The target is a type II toxin-antitoxin system MqsR family toxin from Pseudomonadota.

Target sequence: MPVKRTPHHDLKAIQAKFADVDTLEITSKAARDAQKIGYSLEDIVDVVQALEPGDFIKSETAHNPPNHRLWHDTYNIPCDGLWLYLKFAGETLIDVVLTSFKEV

Starting antibody Fv, with its heavy (H:) and light (L:) chains each numbered sequentially: VH: QVQLVQSGAEVKKPGSSVKVSCKASGYDFSNSIISWVRQAPGQGLEYLGYILTLSGYTNYNDKFKGRVTITADKSTSTAYMELSSLRSEDTAVYYCARAIAFPSPSKGGVWGQGTMVTVSS VL: DVVMTQSPLSLPVTLGQPASISCRSSQSLQHNGGNNYLYWFQQRPGQSPRRLIYKASRRISGVPDRFSGSGSGTDFTLKISRVEAEDVGVYYCMQNLQSPLTFGQGTKLEIK

Folding the sequences together gives this model.
Amino acid sequence: MPVKRTPHHDLKAIQAKFADVDTLEITSKAARDAQKIGYSLEDIVDVVQALEPGDFIKSETAHNPPNHRLWHDTYNIPCDGLWLYLKFAGETLIDVVLTSFKEV
Amino acid sequence: QVQLVQSGAEVKKPGSSVKVSCKASGYDFSNSIISWVRQAPGQGLEYLGYILTLSGYTNYNDKFKGRVTITADKSTSTAYMELSSLRSEDTAVYYCARAIAFPSPSKGGVWGQGTMVTVSS
Amino acid sequence: DVVMTQSPLSLPVTLGQPASISCRSSQSLQHNGGNNYLYWFQQRPGQSPRRLIYKASRRISGVPDRFSGSGSGTDFTLKISRVEAEDVGVYYCMQNLQSPLTFGQGTKLEIK
Repeated sequence: MPVKRTPHHDLKAIQAKFADVDTLEITSKAARDAQKIGYSLEDIVDVVQALEPGDFIKSETAHNPPNHRLWHDTYNIPCDGLWLYLKFAGETLIDVVLTSFKEV
Repeated sequence: QVQLVQSGAEVKKPGSSVKVSCKASGYDFSNSIISWVRQAPGQGLEYLGYILTLSGYTNYNDKFKGRVTITADKSTSTAYMELSSLRSEDTAVYYCARAIAFPSPSKGGVWGQGTMVTVSS
Repeated sequence: DVVMTQSPLSLPVTLGQPASISCRSSQSLQHNGGNNYLYWFQQRPGQSPRRLIYKASRRISGVPDRFSGSGSGTDFTLKISRVEAEDVGVYYCMQNLQSPLTFGQGTKLEIK
């Protein structure tokens, strides 16, 4: 499975797409996980806007089921005493979704 | 606008306890993180810990573990910090705060006005 | 715990002159060779602290551009290009790379 050390999805483009609660594309699981640690949808948008290239961890294609066109970009960012794990999944920017938002 | 309003100043004797309240408004308190920090007169800032208001989960600075208890009441949108076995060196201004280490340009930290706790015999 | 050490602890400055405050951490605040999770706060007399700088060098909205942060790893600096009367107060660095959050001792800026 391909893994790379640079983001597949352009971070500034993700930030532009997910600029507010109304444009945020997030899975129900990611939203529930964020809620459990005190993050509202507005807080999630704020954290996405705070991401920087140095917060990037890895990019890899989907494993289950395997899909070489579906890329997962993983970020870690420290916030208010927590380390947060964020993951964006999609084939292209058009269909990218925030699929993980949880404590590392 | 987001506000944190704290209870008034307290004078306490050594060995007693103090409970400081922090009432939140202007956002959804039931799903937030509230941190507590103190500042002794003429001294720097010292972190006490935080609470996740939804679950009630707390994380304390080990220096205060065993003496500090942080709680939240979602029905009144109020967080509390209780410090027990008070000593004279616990004399300080106690602050509650939201987003003190939030890494966003648009979401600055919000601090309460502070509560002076004086411990003297 | 990550120890944060500020210098100087007292900083008398003439109005209109520059000021510089140093902050050193006992461990690197740089995450994965990237961002530095260091913050600067200002506490004006009689007020609660407010955040000035996040991620070592980024200004919070509404903070005047005469404030700038720099540094990486373990050595950081806050500069005020031209001190104004309203800048009087105590300045703190803080780290949020490692738990618990820890602050420097503070630098008291005064007009001489």

All structures and outcomes here are computed predictions, and real binding may differ.

## Trial 1

With H:I100K/H:K107Y, predicted affinity falls below that of the starting design, which remains the running best. Originally, the H:I100 backbone hydrogen-bonds to target D80, and H:K107 forms salt bridges with D43 and D46 (target residues carry no prefix). The variant cannot be placed reliably on the target. Tyrosine has no charge to offer those two aspartates, a plausible cost, though either change could be responsible.

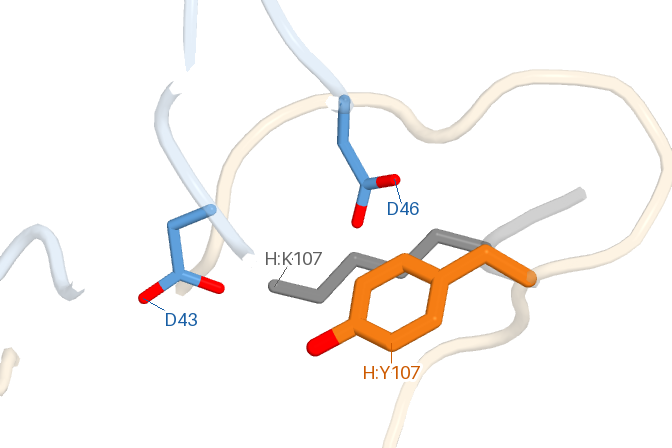
H:K107Y beside target D43 and D46, with the old side chain gray, the new one orange and target residues blue. Dashes in these pictures mark polar contacts in a single prediction; the text counts only contacts that most of the models share.

## Trial 2

H:I33R/H:A99F/H:S104I sends computed binding up sharply and becomes the running best. H:I33 rested against Y39, whereas the arginine reaches D80, making a salt bridge and a hydrogen bond to its backbone, and also touches L82. In CDR-H3, two small residues that hardly reached the target become substantial contacts: H:F99 lies against Y39, D43 and D80, and H:I104 against D46, Q49 and A50. H:A101 gains a main-chain hydrogen bond with D80 as H:F102 loses its own. Charge pairing and added burial probably both help, but their shares cannot be separated.

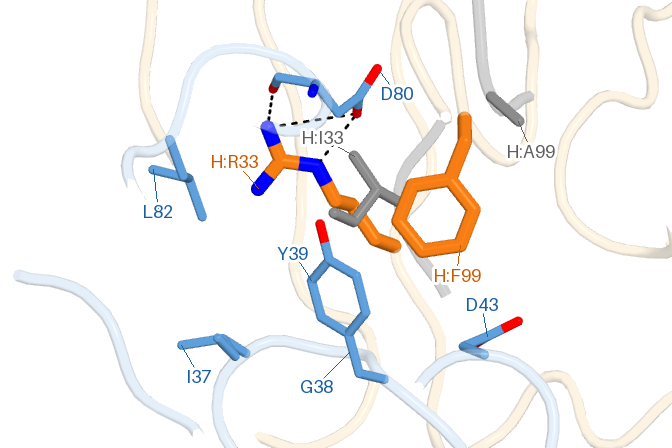
H:I33R and H:A99F with target Y39, D43, D80 and L82.

## Trial 3

H:L54V/H:F99L/L:S99T is much less likely to bind than the running best, by the model. H:V54 still meets Q35 and adds K36, while L:T99 grazes G81 as the serine did. The clearest difference is H:L99, which loses Y39 and only brushes D43 and D80. Hydrophobicity alone may not replace the reach and flat face of a ring.

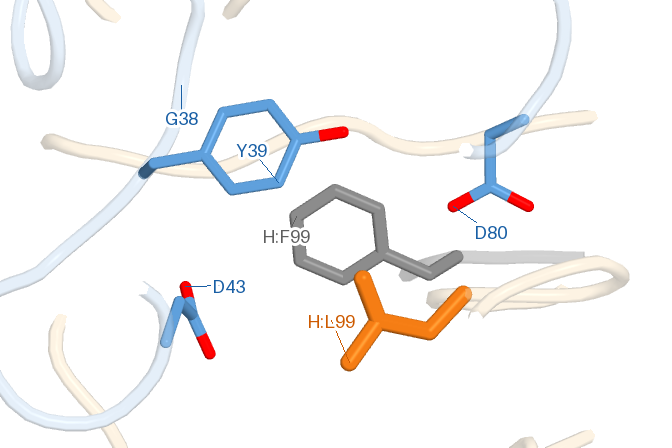
H:F99L with target Y39, D43 and D80.

## Trial 4

Predicted affinity falls steeply with H:I100S/H:F102K/L:N35K. In the running best, H:F102 sits against Y39, D43, D46 and V47, the H:I100 backbone bonds to D80, and L:N35 hydrogen-bonds to D55. No dependable complex emerges for the variant. Lysines might seem suited to so acidic a surface, but one replaces a well-packed ring, which may cost more than charge can repay.

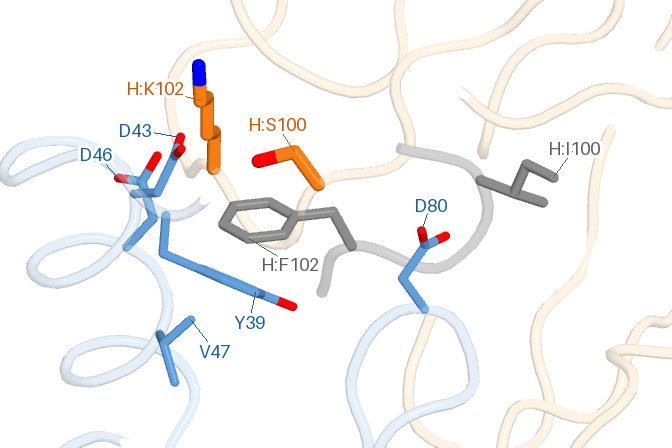
H:F102K and H:I100S laid onto the earlier design's pose, near target Y39, D46, V47 and D80.

## Trial 5

Computed binding goes down with H:L52N/L:R58K. In CDR-H2, H:N52 keeps the leucine's contact with I37 and adds a hydrogen bond to the K36 backbone. L:K58 preserves the salt bridge to E52. These contacts do not readily explain the decline, although a polar amide may be a poorer neighbor for I37 than leucine.

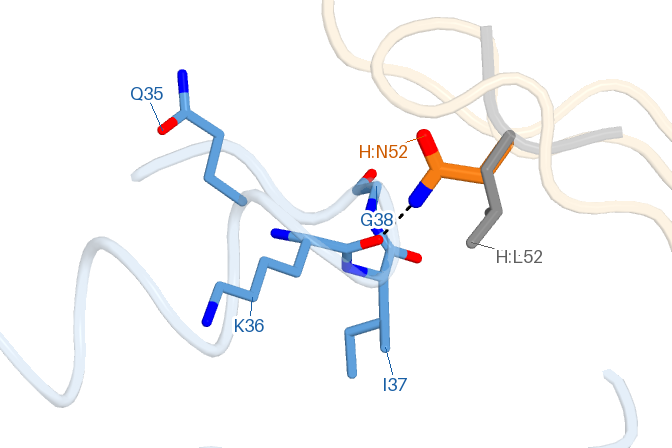
H:L52N beside target K36 and I37.

## Trial 6

H:F99N/L:R58H brings a large fall in predicted affinity. The small, polar H:N99 gives up Y39 and scarcely reaches D43 or D80, and both H:R33 and H:A101 lose hydrogen bonds to the D80 backbone. L:H58 holds E52 by a hydrogen bond in place of a salt bridge. Both sites appear to suffer, and the phenylalanine may help support the network around D80.

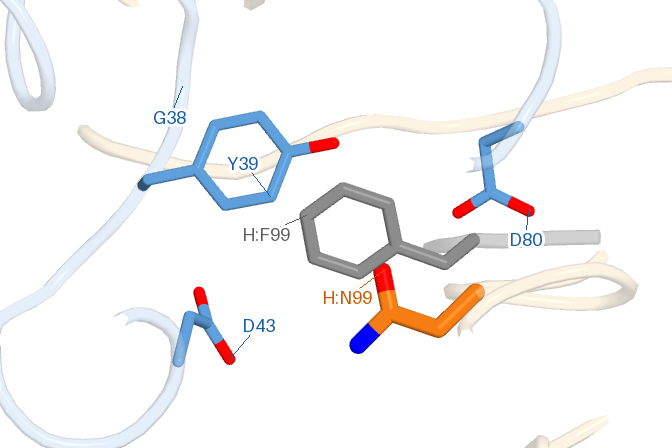
H:F99N with target Y39, D43 and D80.

## Trial 7

By the model, H:S32D/H:R98S/L:Y37R is far less likely to bind. H:S32 only skimmed G38, but H:R98 formed a salt bridge with D43, and L:Y37 hydrogen-bonded to D55 while leaning on P78 and W83. The variant's placement is uncertain. Removing two established contacts while adding an acid near an acidic target is a likely explanation.

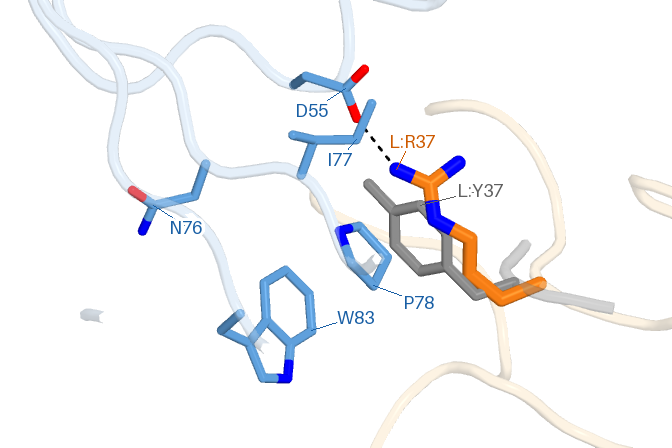
L:Y37R with target D55, P78 and W83.

## Trial 8

With H:F99N/L:L97G/L:S99R, computed binding goes down a long way. In CDR-L3, L:G97 retains the main-chain hydrogen bond to W83, and L:R99 gains a salt bridge to E103 and a hydrogen bond to the G81 backbone. H:N99, however, again loses the ring's packing, and H:A101 again loses its bond to the D80 backbone. That recurring loss seems to outweigh the new light-chain contacts.

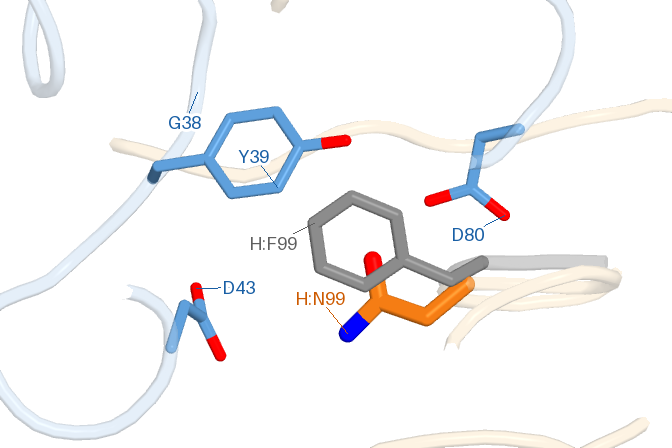
H:F99N near target G38, Y39, D43 and D80.

## Trial 9

Predicted affinity falls heavily for H:F99P/H:A101I/L:Y37R. Proline keeps only D80 of the phenylalanine's three partners. H:I101 touches D80 but lacks the alanine's backbone hydrogen bonds, perhaps because proline and a branched side chain reshape the loop. L:R37 forms a salt bridge with D55 and keeps P78, but loses W83. The new charge pair does not rescue the combination.

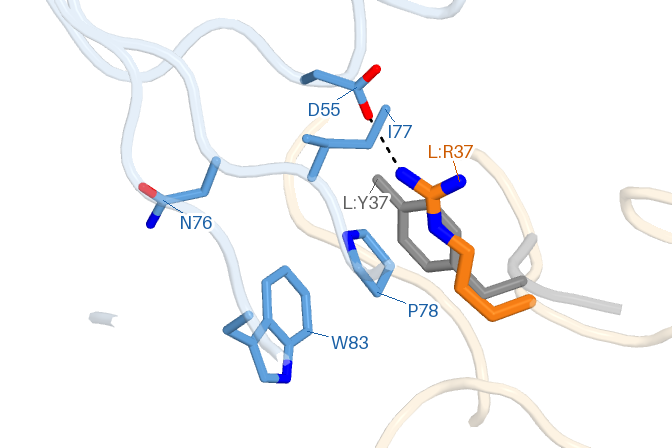
L:Y37R among target D55, I77, P78 and W83.

## Trial 10

L:N35D/L:L101Y makes the design less likely to bind, by the model. L:Y101 adds hydrogen bonds to D80 and G81, where leucine simply rested on G81. In CDR-L1, though, the hydrogen bond from L:N35 to D55 gives way to a carboxylate close to both E52 and D55. Repulsion there is the likeliest cost, though L:N96 also loses its hold on P78.

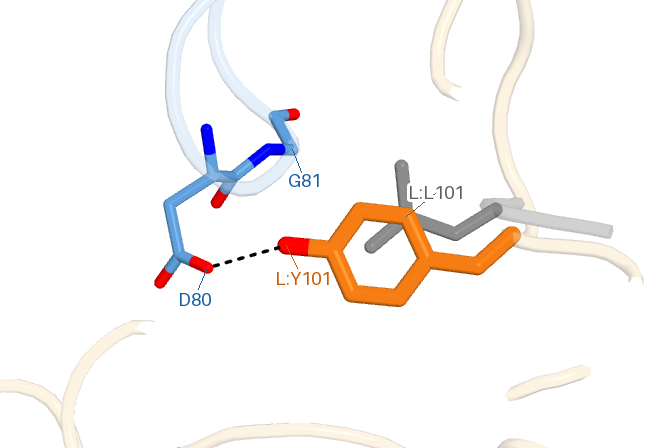
L:L101Y beside target D80 and G81.

## Trial 11

Computed binding goes down sharply with H:N31S/H:R33D. H:N31 lay against Q35, and H:R33 engaged both the side chain and backbone of D80. The variant has no trustworthy docking to inspect, but the charge reversal is the natural suspect: it removes a salt bridge and would point one aspartate toward another.

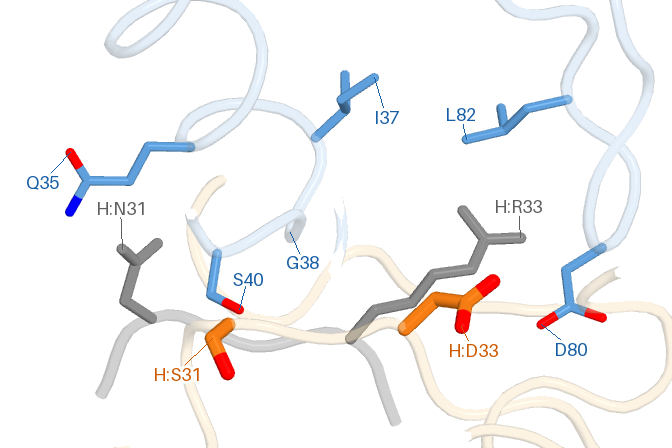
H:R33D and H:N31S with target Q35, D80 and L82.

## Trial 12

For H:Y50G/H:L54V/H:K107R, predicted affinity falls. Glycine gives up the tyrosine's faint contact with L82, and H:V54 shifts from Q35 to K36. H:R107 keeps the lysine's current salt bridge to E42 and adds D46. Elsewhere, H:R33 loses its salt bridge to D80. The tyrosine may help position its neighbors, although three simultaneous changes leave that open.

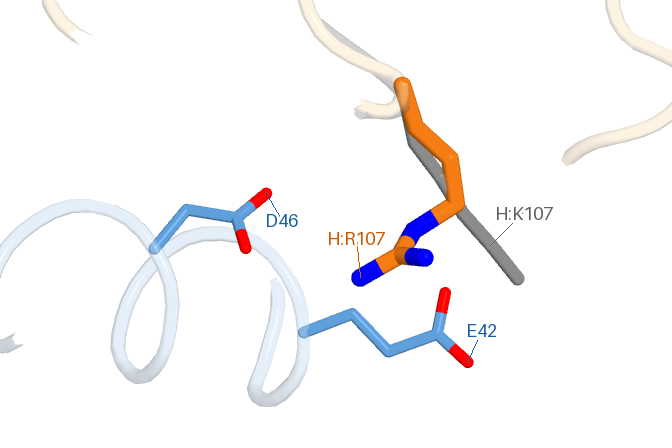
H:K107R with target E42 and D46.

## Trial 13

Predicted affinity rises with H:N31S/L:N96D, and both changes pass into the running best. H:S31 touches Q35 as the asparagine did, which strengthens the suspicion against H:R33D in trial 11. L:N96 hydrogen-bonded to the backbone of P78 and G81, whereas L:D96 bonds to that of D80 and G81. L:S99 also gains a bond to the G81 backbone. An acid may suit this spot because the loop offers it main-chain NH groups.

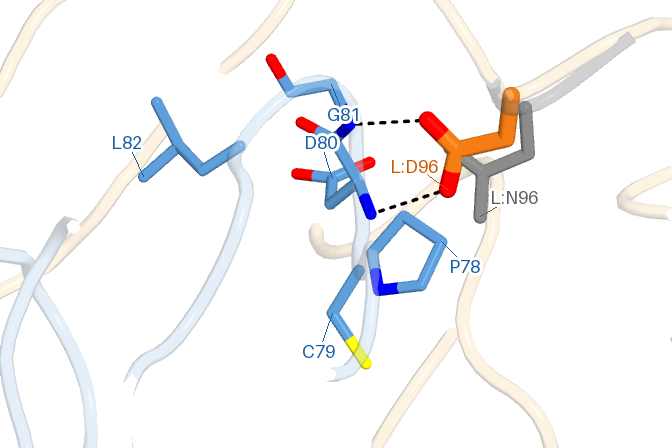
L:N96D beside target P78, D80 and G81.

## Trial 14

Against the new running best, computed binding goes down with H:R33A/H:F99R. Alanine makes no lasting contact, so the arginine's hold on D80 and L82 is gone. H:R99 forms salt bridges with D43 and D80 but lacks the ring's contact with Y39. Relocating the positive charge seems to compensate only partly for losing the original arginine and phenylalanine pair.

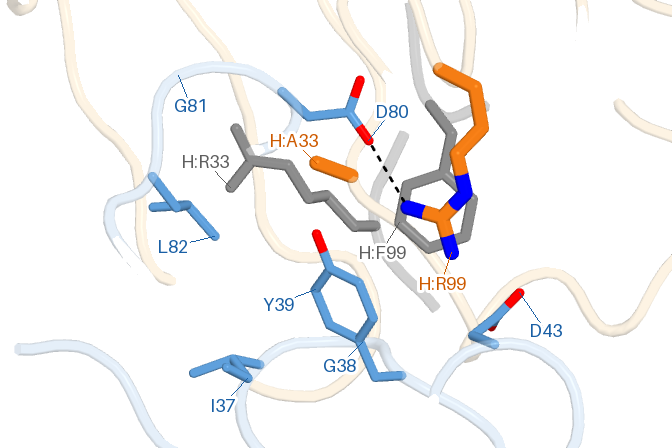
H:F99R and H:R33A with target Y39, D43, D80 and L82.

## Trial 15

H:L54Y/L:N35S is more likely to bind, by the model, and takes over as the running best. H:Y54 covers Q35 and K36 as leucine did, presumably with a broader face. L:S35 hydrogen-bonds to E52 in place of D55, which L:H31 now picks up. H:S31 gains a hydrogen bond to Q35, and H:K107 trades E42 for D43. The benefit could come from either change or from these wider adjustments.

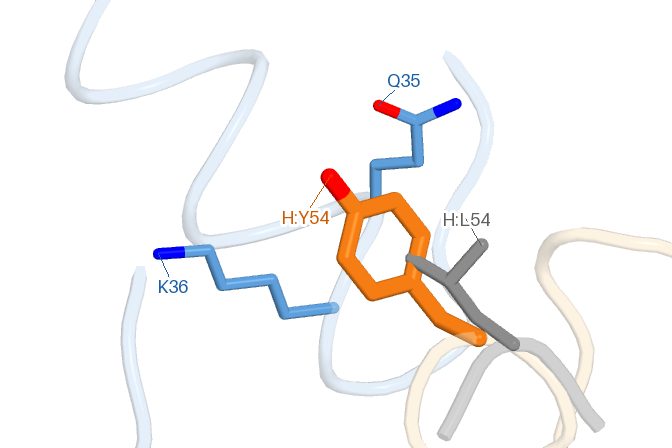
H:L54Y against target Q35 and K36.

## Trial 16

H:S32T/L:S99Q leaves predicted affinity essentially unchanged, so the running best stands. Threonine only grazes G38, as serine did, and L:Q99 keeps the hydrogen bond to the G81 backbone. Both positions appear to tolerate these neutral, polar replacements.

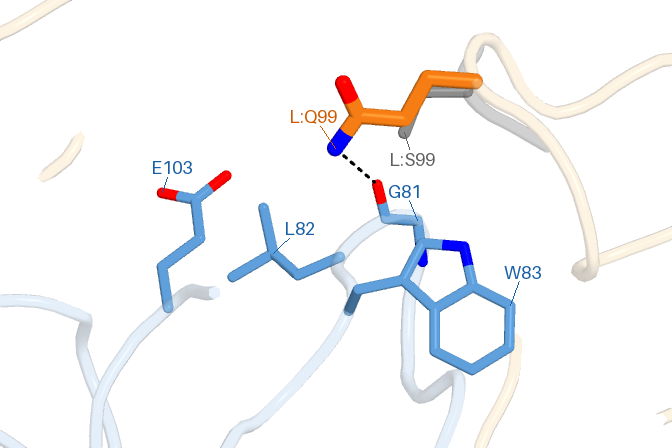
L:S99Q near target G81, W83 and E103.

## Trial 17

With H:R33D/H:L52D/L:S99E, computed binding goes down steeply. The replaced residues supplied a salt bridge to D80, nonpolar contact with I37 and a hydrogen bond to G81. The prediction settles on no reliable arrangement, but three new carboxylates would plausibly be repelled around D80 and costly to bury against I37.

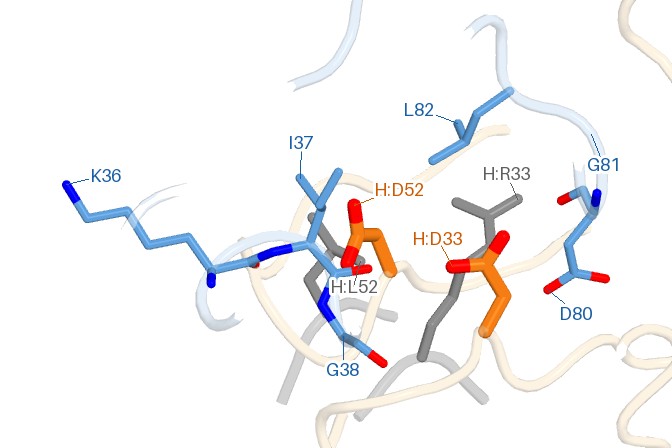
H:R33D and H:L52D laid onto the earlier design's pose, near target I37, D80 and L82.

## The resulting design

The overall best is the design from trial 15, carrying H:N31S/H:I33R/H:L54Y/H:A99F/H:S104I/L:N35S/L:N96D. Its predicted affinity is far above that of the starting design, and its interface is modelled with confidence.

Final sequence: VH: QVQLVQSGAEVKKPGSSVKVSCKASGYDFSSSRISWVRQAPGQGLEYLGYILTYSGYTNYNDKFKGRVTITADKSTSTAYMELSSLRSEDTAVYYCARFIAFPIPSKGGVWGQGTMVTVSS VL: DVVMTQSPLSLPVTLGQPASISCRSSQSLQHNGGSNYLYWFQQRPGQSPRRLIYKASRRISGVPDRFSGSGSGTDFTLKISRVEAEDVGVYYCMQDLQSPLTFGQGTKLEIK

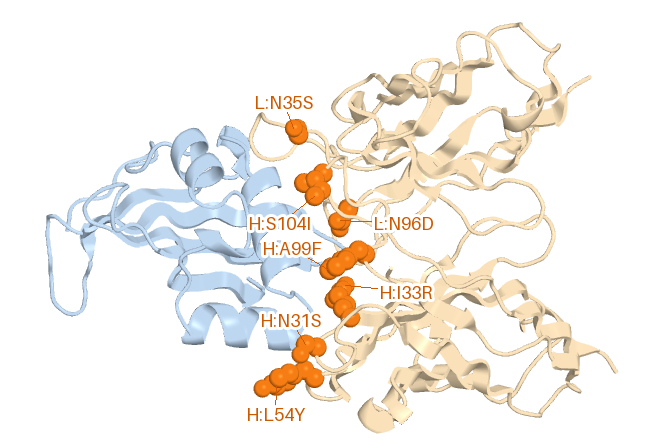
The whole final complex, with the target pale blue, the binder pale orange and side chains that differ from the start as orange spheres.

## What this target wants

The predictions favor a binder that surrounds target D80 and G81, using an arginine at H:33, backbone hydrogen bonds from H:100 and H:101, and an acceptor such as aspartate at L:96. On the helical face they favor phenylalanines at H:99 and H:102, isoleucine at H:104, and basic residues at H:98 and H:107 to meet D43 and D46. Around Q35 to I37, leucine at H:52 and tyrosine at H:54 fit well. Near E52 and D55, they favor neutral hydrogen bonders at L:31, L:35 and L:37, backed by L:K55 and L:R58.

Since every trial combines changes, these preferences are inferences. The predictions argue against acids at H:33, H:52 or L:35, and against trading the rings of H:F99, H:F102 or L:Y37 for smaller or charged side chains, even where a new salt bridge forms.